# Shaping a minibinder against a septum formation-related protein

A tyrosine sits on a strand of the target, an aromatic ring in a site rich in glutamates and aspartates. What should a binder offer a surface like this? The target is a septum formation-related domain-containing protein, and the binder is a helical minibinder of 82 residues.

Target sequence: MMKLRTRRALALAGAAAALSIALTGCSALNGILGGGSGDADRDEDTGQVTESSNIDIFALKVGDCKMESPEGLLSDADVVPCEQPHDEEVYYELKMDDGEFSSDDVDAASQECIGDAFTNFIGIDYNSSSLEVYPITPTQDTWDELNDRVIQCVVTNPAGQTTGSLAGSGL

Starting binder: MTKEEFKEIFRKEFFKKYPEFVKEMIKEYKKKGRKAFRKGAAYFMFRYFVVRFFRGYEVDIPKKERIEIAFELFEEKVKKEI

The two are predicted to dock like this:
Amino acid sequence: MMKLRTRRALALAGAAAALSIALTGCSALNGILGGGSGDADRDEDTGQVTESSNIDIFALKVGDCKMESPEGLLSDADVVPCEQPHDEEVYYELKMDDGEFSSDDVDAASQECIGDAFTNFIGIDYNSSSLEVYPITPTQDTWDELNDRVIQCVVTNPAGQTTGSLAGSGL
Amino acid sequence: MTKEEFKEIFRKEFFKKYPEFVKEMIKEYKKKGRKAFRKGAAYFMFRYFVVRFFRGYEVDIPKKERIEIAFELFEEKVKKEI
Repeated sequence: MMKLRTRRALALAGAAAALSIALTGCSALNGILGGGSGDADRDEDTGQVTESSNIDIFALKVGDCKMESPEGLLSDADVVPCEQPHDEEVYYELKMDDGEFSSDDVDAASQECIGDAFTNFIGIDYNSSSLEVYPITPTQDTWDELNDRVIQCVVTNPAGQTTGSLAGSGL
Repeated sequence: MTKEEFKEIFRKEFFKKYPEFVKEMIKEYKKKGRKAFRKGAAYFMFRYFVVRFFRGYEVDIPKKERIEIAFELFEEKVKKEI
């Protein structure tokens, strides 16, 4: 049986899929088969990940630290406690307006990742920073099937893995 | 890593490591043209994948310059795909 998963795009896949691709119709969450939610163990008060795990991509939250994902569409993420070495950190998310799916709209909305959200999080503007970012976006499939409207902004350090948050780092 | 080493590794290994990503980038570039490509999410992802590929390497080139070099080498690839 093919695994029933919906997949979010790294921004590229969303743009490419605007025309014809994501017709697989993968649906329904399988992450709860063992009674779990497909989410991480999280501190009850802070929501922070307390143990490394592979989670459903839709369980990813602002503040989460993660390992580098494969290229293409994402069904899951390898999250770790931020005090452990990690590749990437989710620092912002935005919700797009309802309407028809448009890859141009996703492109435009994704630019928020390098605006004030980046400056407020890192402490310097994107054009001055050594860090890089990318958005995790809806696809046509997740937009239509799950009412997915969320873009999450992810930051990474070209110099290597990070321990702790990049908040206020000025890097 | 020097500029020439960066170019050599990028030409030889980047396209081989990320074949599906590169295929989608070429498709998007041909669809939108250079100007629109550089303003959109595709170029956003291109920058990320360049950085991701070289993560942890000591690259003696500022981030912005290495991305522009990488983009020029990508455009050479696009021309070969005519």

Every structure and outcome here is a prediction, presumably a reasonable guess, and none has been measured.

That tyrosine is the target's Tyr134. The binder's fourth helix lies across it, presenting Phe44, Met45, Arg47, Tyr48, Val51 and Arg52 to the site, while Lys32, Arg55 and Lys63 reach target acids from elsewhere in the binder. Each round changes the incumbent, the best binder so far, and is compared with it.

## The fourth helix and its surroundings

What happens if we change methionine 45 to leucine? The change is predicted to be tolerated, with no gain, so the starting design stays. Methionine rests against the target's Leu10, Ala11 and Tyr134. The shorter leucine keeps only Tyr134, while the binder's Tyr48 settles against the target's Glu88. The contacts with Leu10 and Ala11 appear dispensable.

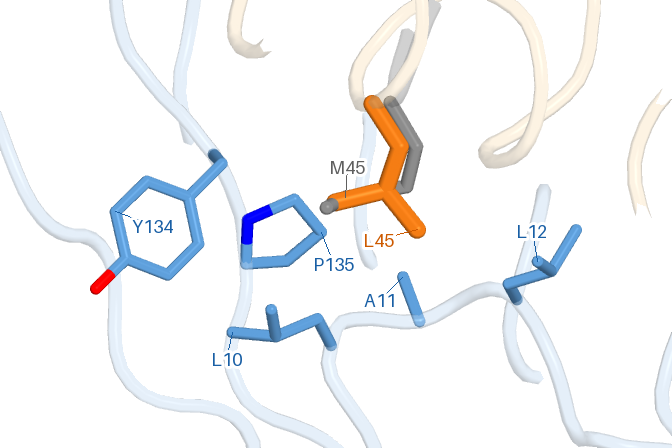
Methionine 45 to leucine, with the old side chain in gray, the new one in orange, and target residues including Leu10, Ala11 and Tyr134 in blue. Here and below, any dashes link polar atoms that lie close in one sampled model; some don't hold up in repeat predictions, and the text doesn't count them.

How about tyrosine 48 to phenylalanine? This ranks far lower. Tyr48 lies against the target's Tyr134 and Thr156 and hydrogen-bonds to Glu88. The variant cannot be placed reliably on the target, so we have no new contacts to read. Since only a hydroxyl has been removed, its bond to Glu88 is probably an anchor of the interface.

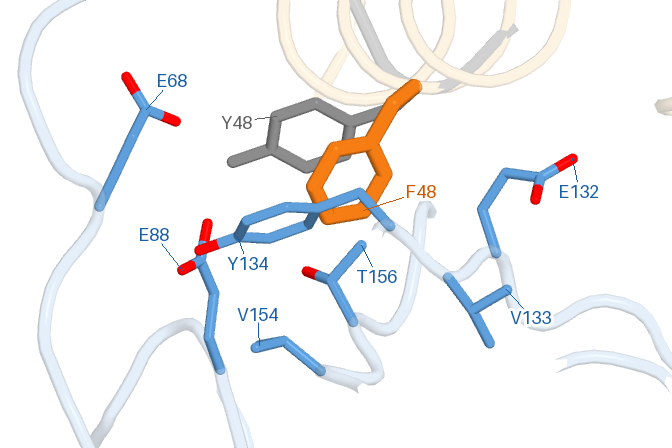
Tyrosine 48 to phenylalanine, laid onto the incumbent's pose, with the target's Glu88, Tyr134 and Thr156.

In the loop just past the helix, what does arginine 55 to glutamate do? The calculation strongly disfavors it. Arg55 forms a salt bridge with the target's Glu68, hydrogen-bonds to Thr156 and leans on Thr156 and Gly160. With glutamate, no dependable binding arrangement emerges, plausibly because attraction to Glu68 turns into repulsion.

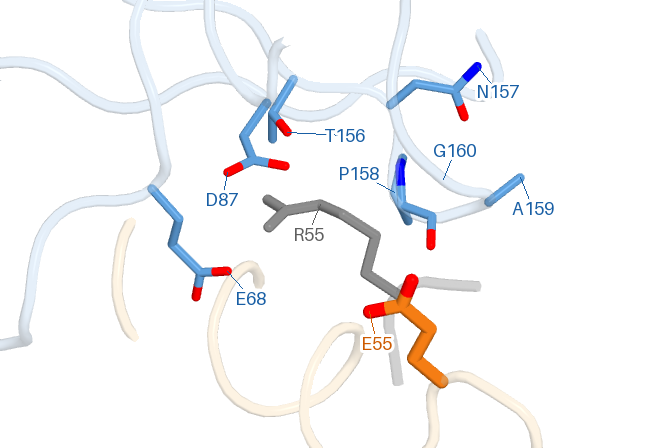
Arginine 55 to glutamate, near the target's Glu68, Asp87 and Thr156.

And back on the helix, arginine 47 to glutamate? It too ranks far lower. Arg47 hydrogen-bonds to the target's Tyr126 and pairs with Glu132. Glutamate keeps the hydrogen bond but sets a negative charge beside Glu132, the likely source of the penalty. Elsewhere, contacts with the target's Ala11 and Leu12 are lost, and a new salt bridge from the binder's Arg55 to Asp87 does not compensate.

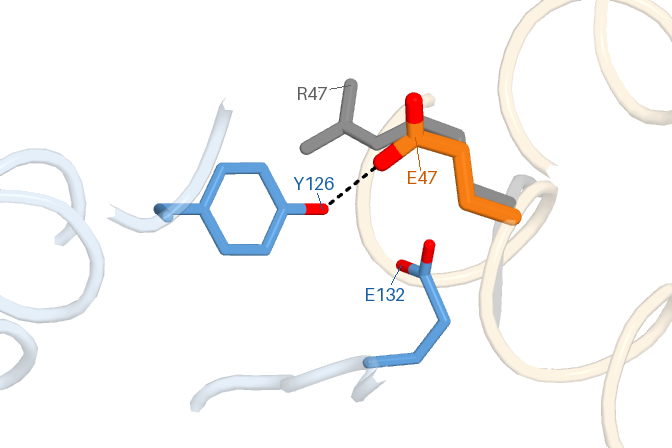
Arginine 47 to glutamate, with the target's Tyr126 and Glu132.

Where would you place valine 51 to serine? Lower than the incumbent. Both side chains sit against the target's Glu132 and Pro158, but a proline ring is largely hydrocarbon and probably suits valine's methyl groups better than a small polar partner. The binder also loses contacts with the target's Leu12, Asp107 and Gly160, although its Lys63 gains a bond to the backbone of Tyr126.

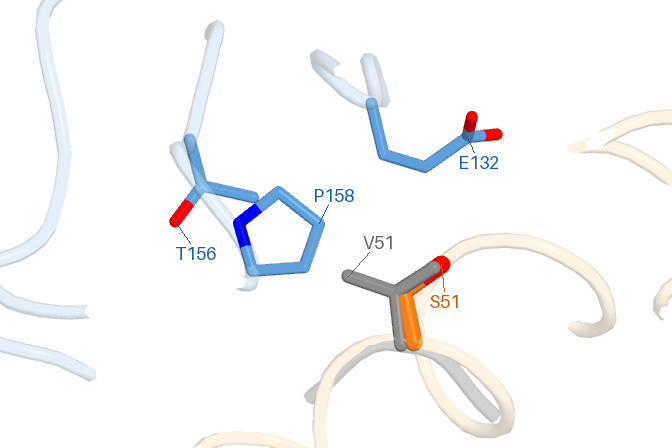
Valine 51 to serine, with the target's Glu132, Thr156 and Pro158.

What if one round combines tyrosine 18 to lysine, proline 19 to leucine and tyrosine 48 to tryptophan? The set is predicted to be very damaging. In the incumbent, Tyr18 lies against the target's Glu71 and Pro19 grazes it; the variant has no trustworthy placement. Tryptophan is bulkier than tyrosine and lacks the hydroxyl that meets Glu88, which makes it a suspect, but the three effects cannot be separated.

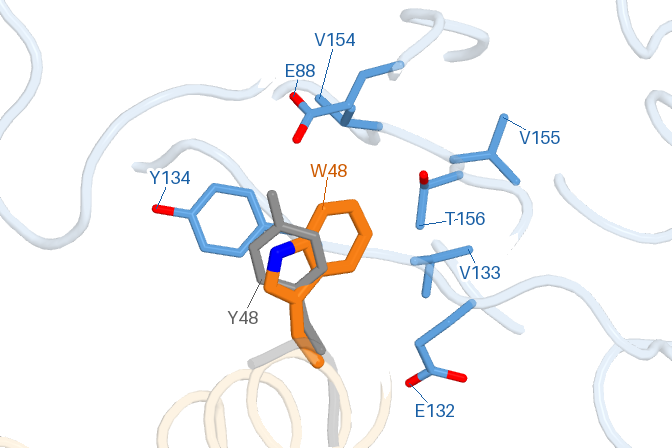
Tyrosine 48 to tryptophan, with the target's Glu88, Tyr134 and Thr156.

How do alanine 41 to isoleucine, arginine 55 to serine and lysine 63 to isoleucine fare together? They rank far lower, and the modelled complex becomes uncertain. Ala41 had fitted against the target's Asp107, while Lys63 had paired with Glu132 and bonded to the backbone of Ser129 and Leu131. Withdrawing two positive charges from an acidic site may be the cause, though crowding at position 41 could contribute.

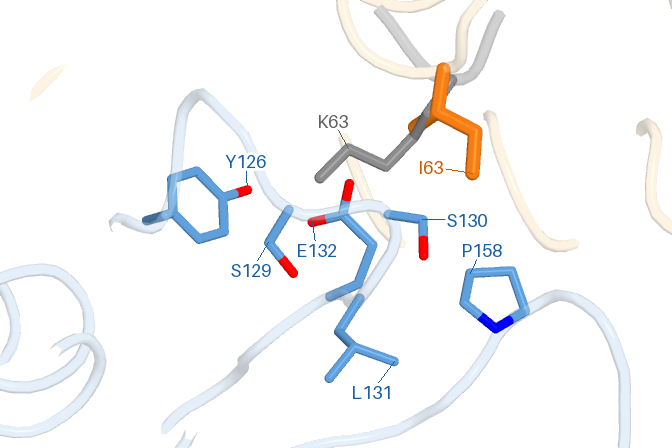
Lysine 63 to isoleucine, with the target's Ser129, Ser130, Leu131 and Glu132.

What do you expect from methionine 45 to isoleucine? The calculation disfavors it. Isoleucine touches the target's Leu10, Ala11 and Leu12 but lets go of Tyr134, the contact that leucine retained. It branches right next to the backbone, which may sit less comfortably in a helix and steer its bulk away from that part of the target.

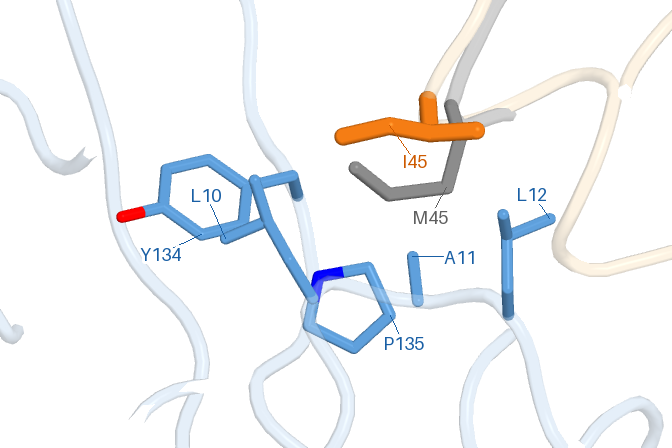
Methionine 45 to isoleucine, with the target's Leu10, Ala11, Leu12 and Tyr134.

What follows from phenylalanine 21 to tyrosine, lysine 39 to asparagine and arginine 55 to glycine? The design falls far below the incumbent and has no reliable position on the target. Phe21 had contacted the target's Leu12 and made a backbone hydrogen bond with Glu71, and Lys39 had only brushed Gln111. Glycine removes the whole side chain that reached Glu68 and Thr156, so losing Arg55 is a plausible explanation, though this round does not isolate it.

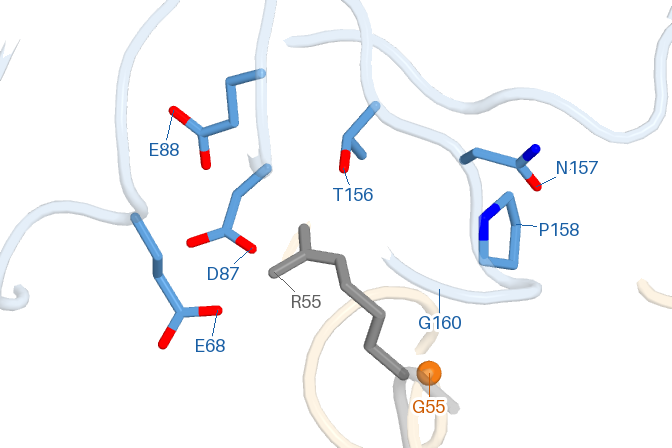
Arginine 55 to glycine, laid onto the incumbent's pose, with the target's Glu68, Thr156 and Gly160.

## The rim along the first two helices

What comes of lysine 17 to tyrosine? The rank is about the same. Lys17 only skims the target's Glu71, and tyrosine finds no lasting partner. An aromatic ring presumably adds little without a surface to cover. Contacts elsewhere with the target's Ala11 and Leu12 disappear at no evident cost.

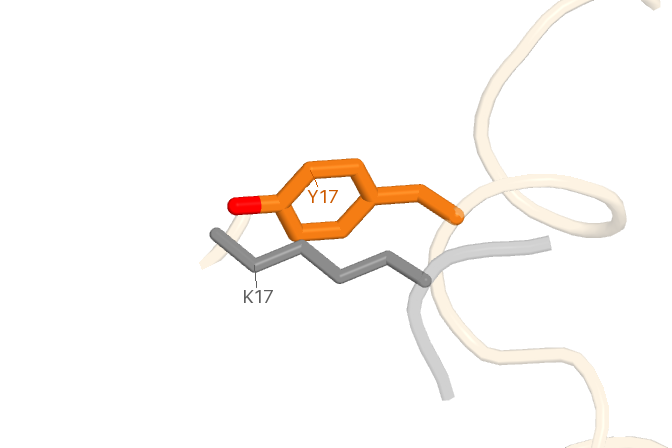
Lysine 17 to tyrosine, with no target residue near enough to be drawn.

And lysine 17 to threonine? Again the calculation is indifferent. The binder shifts, leaving threonine in faint contact with the target's Ala11. Its Tyr48 closes against Glu88, while contacts with Leu10, Leu12 and Asp107 slip away. Position 17 seems to contribute little with any of these side chains.

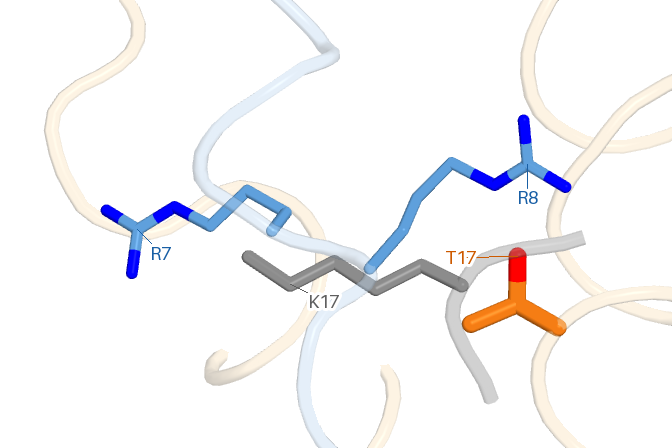
Lysine 17 to threonine, with the target's Arg7 and Arg8.

On the second helix, how does glutamate 28 to tyrosine compare? It comes out roughly level with the incumbent. A glancing contact with the target's Ala15 gives way to one with Asp107, and the binder's Lys32 loses its salt bridge to that aspartate. This particular bridge does not appear essential.

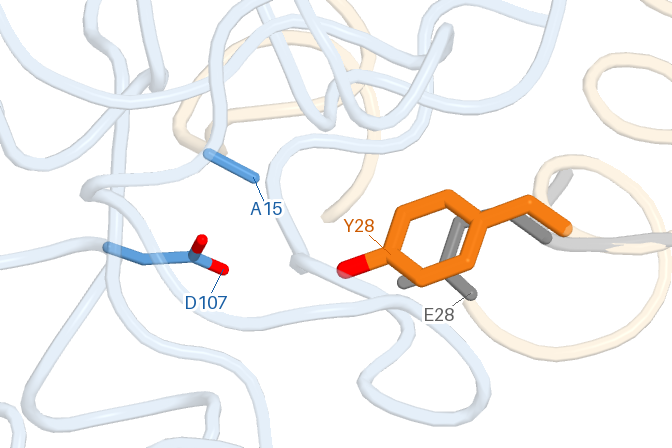
Glutamate 28 to tyrosine, with the target's Ala15 and Asp107.

What about glutamate 28 to lysine, lysine 32 to glutamine and, on the fifth helix, lysine 63 to tyrosine? The combination ranks lower. Lys28 gains a salt bridge to the target's Asp107, but Gln32 gives up those to Asp104 and Asp107. Tyr63 hydrogen-bonds to Glu132 and meets Pro158, surrendering lysine's charge pairing and its bonds to the target backbone. A net loss of charge complementarity could explain the result, although other contacts also rearrange and no single change can be blamed.

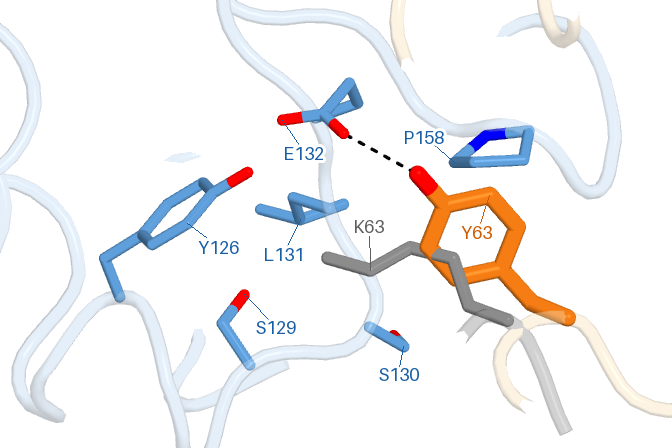
Lysine 63 to tyrosine, with the target's Ser129, Leu131, Glu132 and Pro158.

What is the effect of glutamate 24 to aspartate? It is predicted to be tolerated, without advantage, and the starting design is still the incumbent. The shorter acid leaves the target's Leu12 and just reaches Ala13. As in the rounds at position 17, the contact between Glu24 and Leu12 looks expendable.

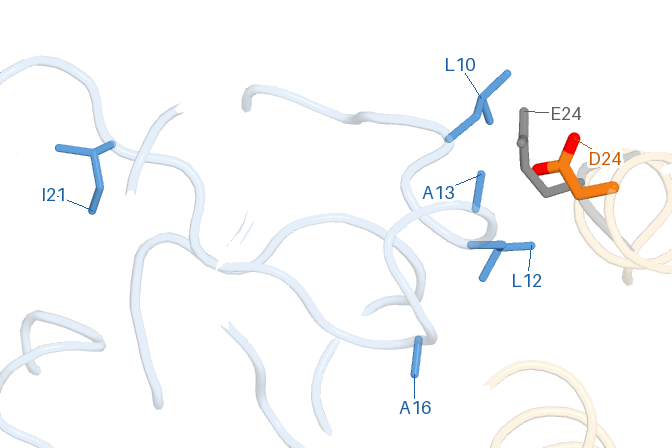
Glutamate 24 to aspartate, with the target's Leu12 and Ala13.

## The central face and its flanks

How does methionine 45 to glutamine turn out? It ranks about the same and is not kept. Glutamine stays against the target's Leu10 and Ala11, loses Tyr134, and uses its amide to hydrogen-bond to the backbone of Leu10 and Pro135. Losing Tyr134 therefore cannot alone explain isoleucine's result. Methionine, leucine and glutamine all reach either Tyr134 or Pro135, and none branches next to the backbone; either feature might be what matters.

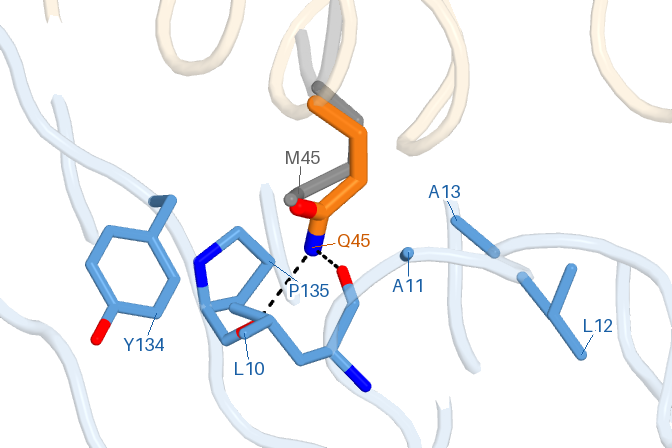
Methionine 45 to glutamine, with the target's Leu10, Ala11, Tyr134 and Pro135.

Where do glutamate 20 to leucine, lysine 39 to asparagine and phenylalanine 49 to isoleucine take us? The design ranks higher and becomes the incumbent, carrying all three changes forward. Glu20 had been at the fringe of the target's Glu71, and Leu20 has no consistent partner in this model. Asn39 turns a marginal contact with Gln111 into a backbone hydrogen bond. Phe49 had pressed against Leu10 and Glu71, whereas Ile49 only grazes Glu71 and Gly72.

The binder also shifts, bringing its Tyr48 against the target's Glu88 and drawing its Met45 off Leu10 and Ala11. Removing an acid near Glu71 may help, as may the new seating, but the contacts do not single out a cause.

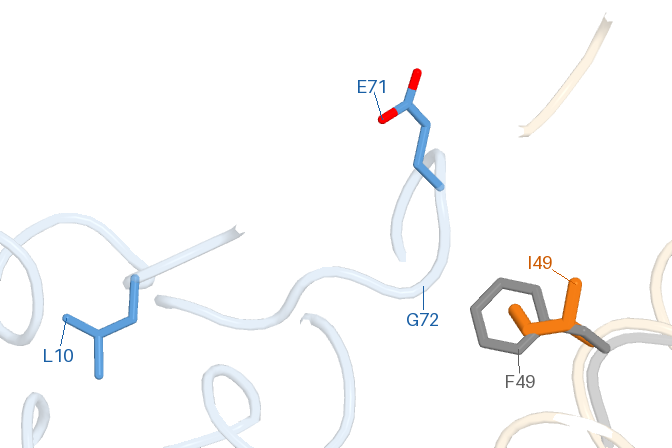
Phenylalanine 49 to isoleucine, with the target's Leu10, Glu71 and Gly72.

From this incumbent, what do alanine 41 to glutamine, arginine 52 to lysine and arginine 55 to lysine produce? A design that is strongly disfavored and cannot be positioned with confidence. Ala41 had a backbone hydrogen bond with the target's Asp107. Both arginines had paired with Glu68, with Arg52 also bonding to the backbone of Ser69 and Arg55 to Thr156. Lysine preserves the charge but lacks arginine's flat group of hydrogen-bond donors, so geometry may matter here. The larger residue at position 41 could also be responsible.

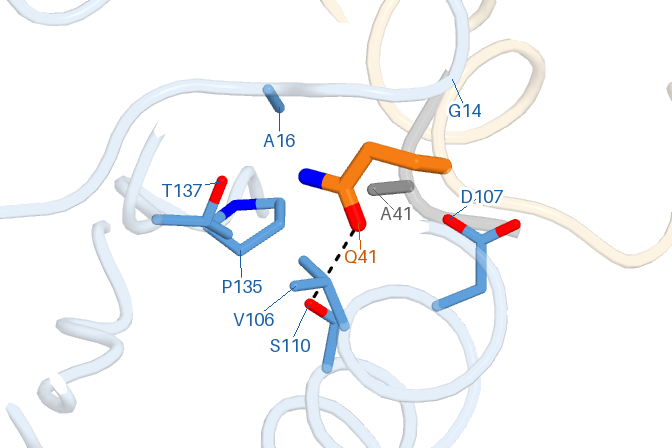
Alanine 41 to glutamine, with the target's Asp107, Ser110 and Pro135.

What would you guess for phenylalanine 44 to leucine? It is predicted to be advantageous, and the variant becomes the incumbent. Phe44 had spread over the target's Ser110, Gln111, Ile114, Val133, Tyr134 and Pro135; leucine keeps Ser110, Ile114 and Pro135. Meanwhile the binder's Arg47 comes to rest against Tyr126 and loses its salt bridge with Glu132. The contacts alone do not explain the gain, but a smaller hydrophobic side chain may fit this patch more easily.

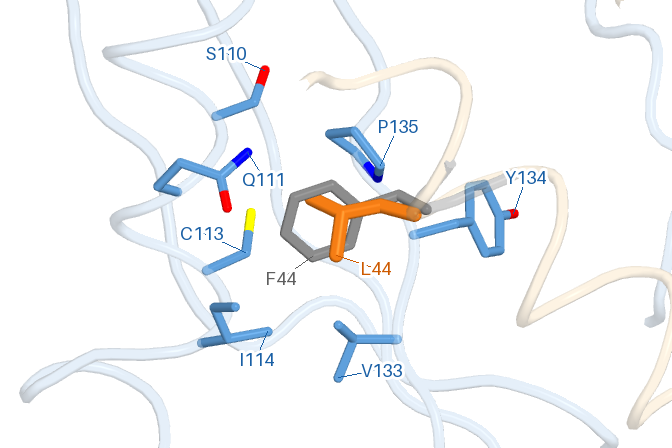
Phenylalanine 44 to leucine, with the target's Ser110, Ile114 and Pro135.

## The whole interface

This incumbent is the best design overall. It ranks far higher than the start, and its interface is predicted with confidence. It carries glutamate 20 to leucine, lysine 39 to asparagine, phenylalanine 44 to leucine and phenylalanine 49 to isoleucine. In its modelled complex, Leu20 now lies against the target's Glu71.

Final binder: MTKEEFKEIFRKEFFKKYPLFVKEMIKEYKKKGRKAFRNGAAYLMFRYIVVRFFRGYEVDIPKKERIEIAFELFEEKVKKEI

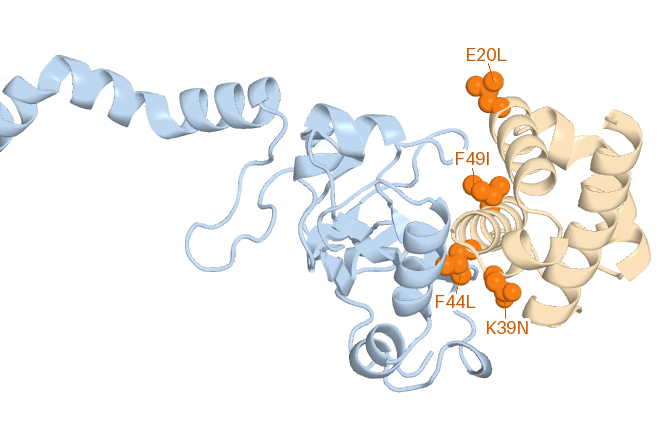
The final complex, with the target in pale blue, the binder in pale orange and the side chains that differ from the start as orange spheres.

So what does this target want from a binder? The predictions favor tyrosine at position 48, its ring against the target's Tyr134 and its hydroxyl on Glu88, and arginine at 55, spanning Glu68 and Thr156. They prefer arginine to glutamate at 47, beside Tyr126, where avoiding repulsion from Glu132 seems to matter more than keeping a salt bridge. The binder's Lys32, Arg52 and Lys63 also meet target acids and look worth retaining, although each was changed only alongside other residues.

Among these polar anchors, the predictions favor modest hydrophobic side chains: leucine at 44 against the target's Ile114 and Pro135, and valine at 51 against Pro158. Position 45 accepts methionine, leucine or glutamine. The binder's Leu20, Asn39 and Ile49 are favored as a set, while the single changes tried at 17, 24 and 28 make little difference. What the predictions counsel against is an acid at 47 or 55, serine at 51, isoleucine at 45, and the loss of the hydroxyl at 48.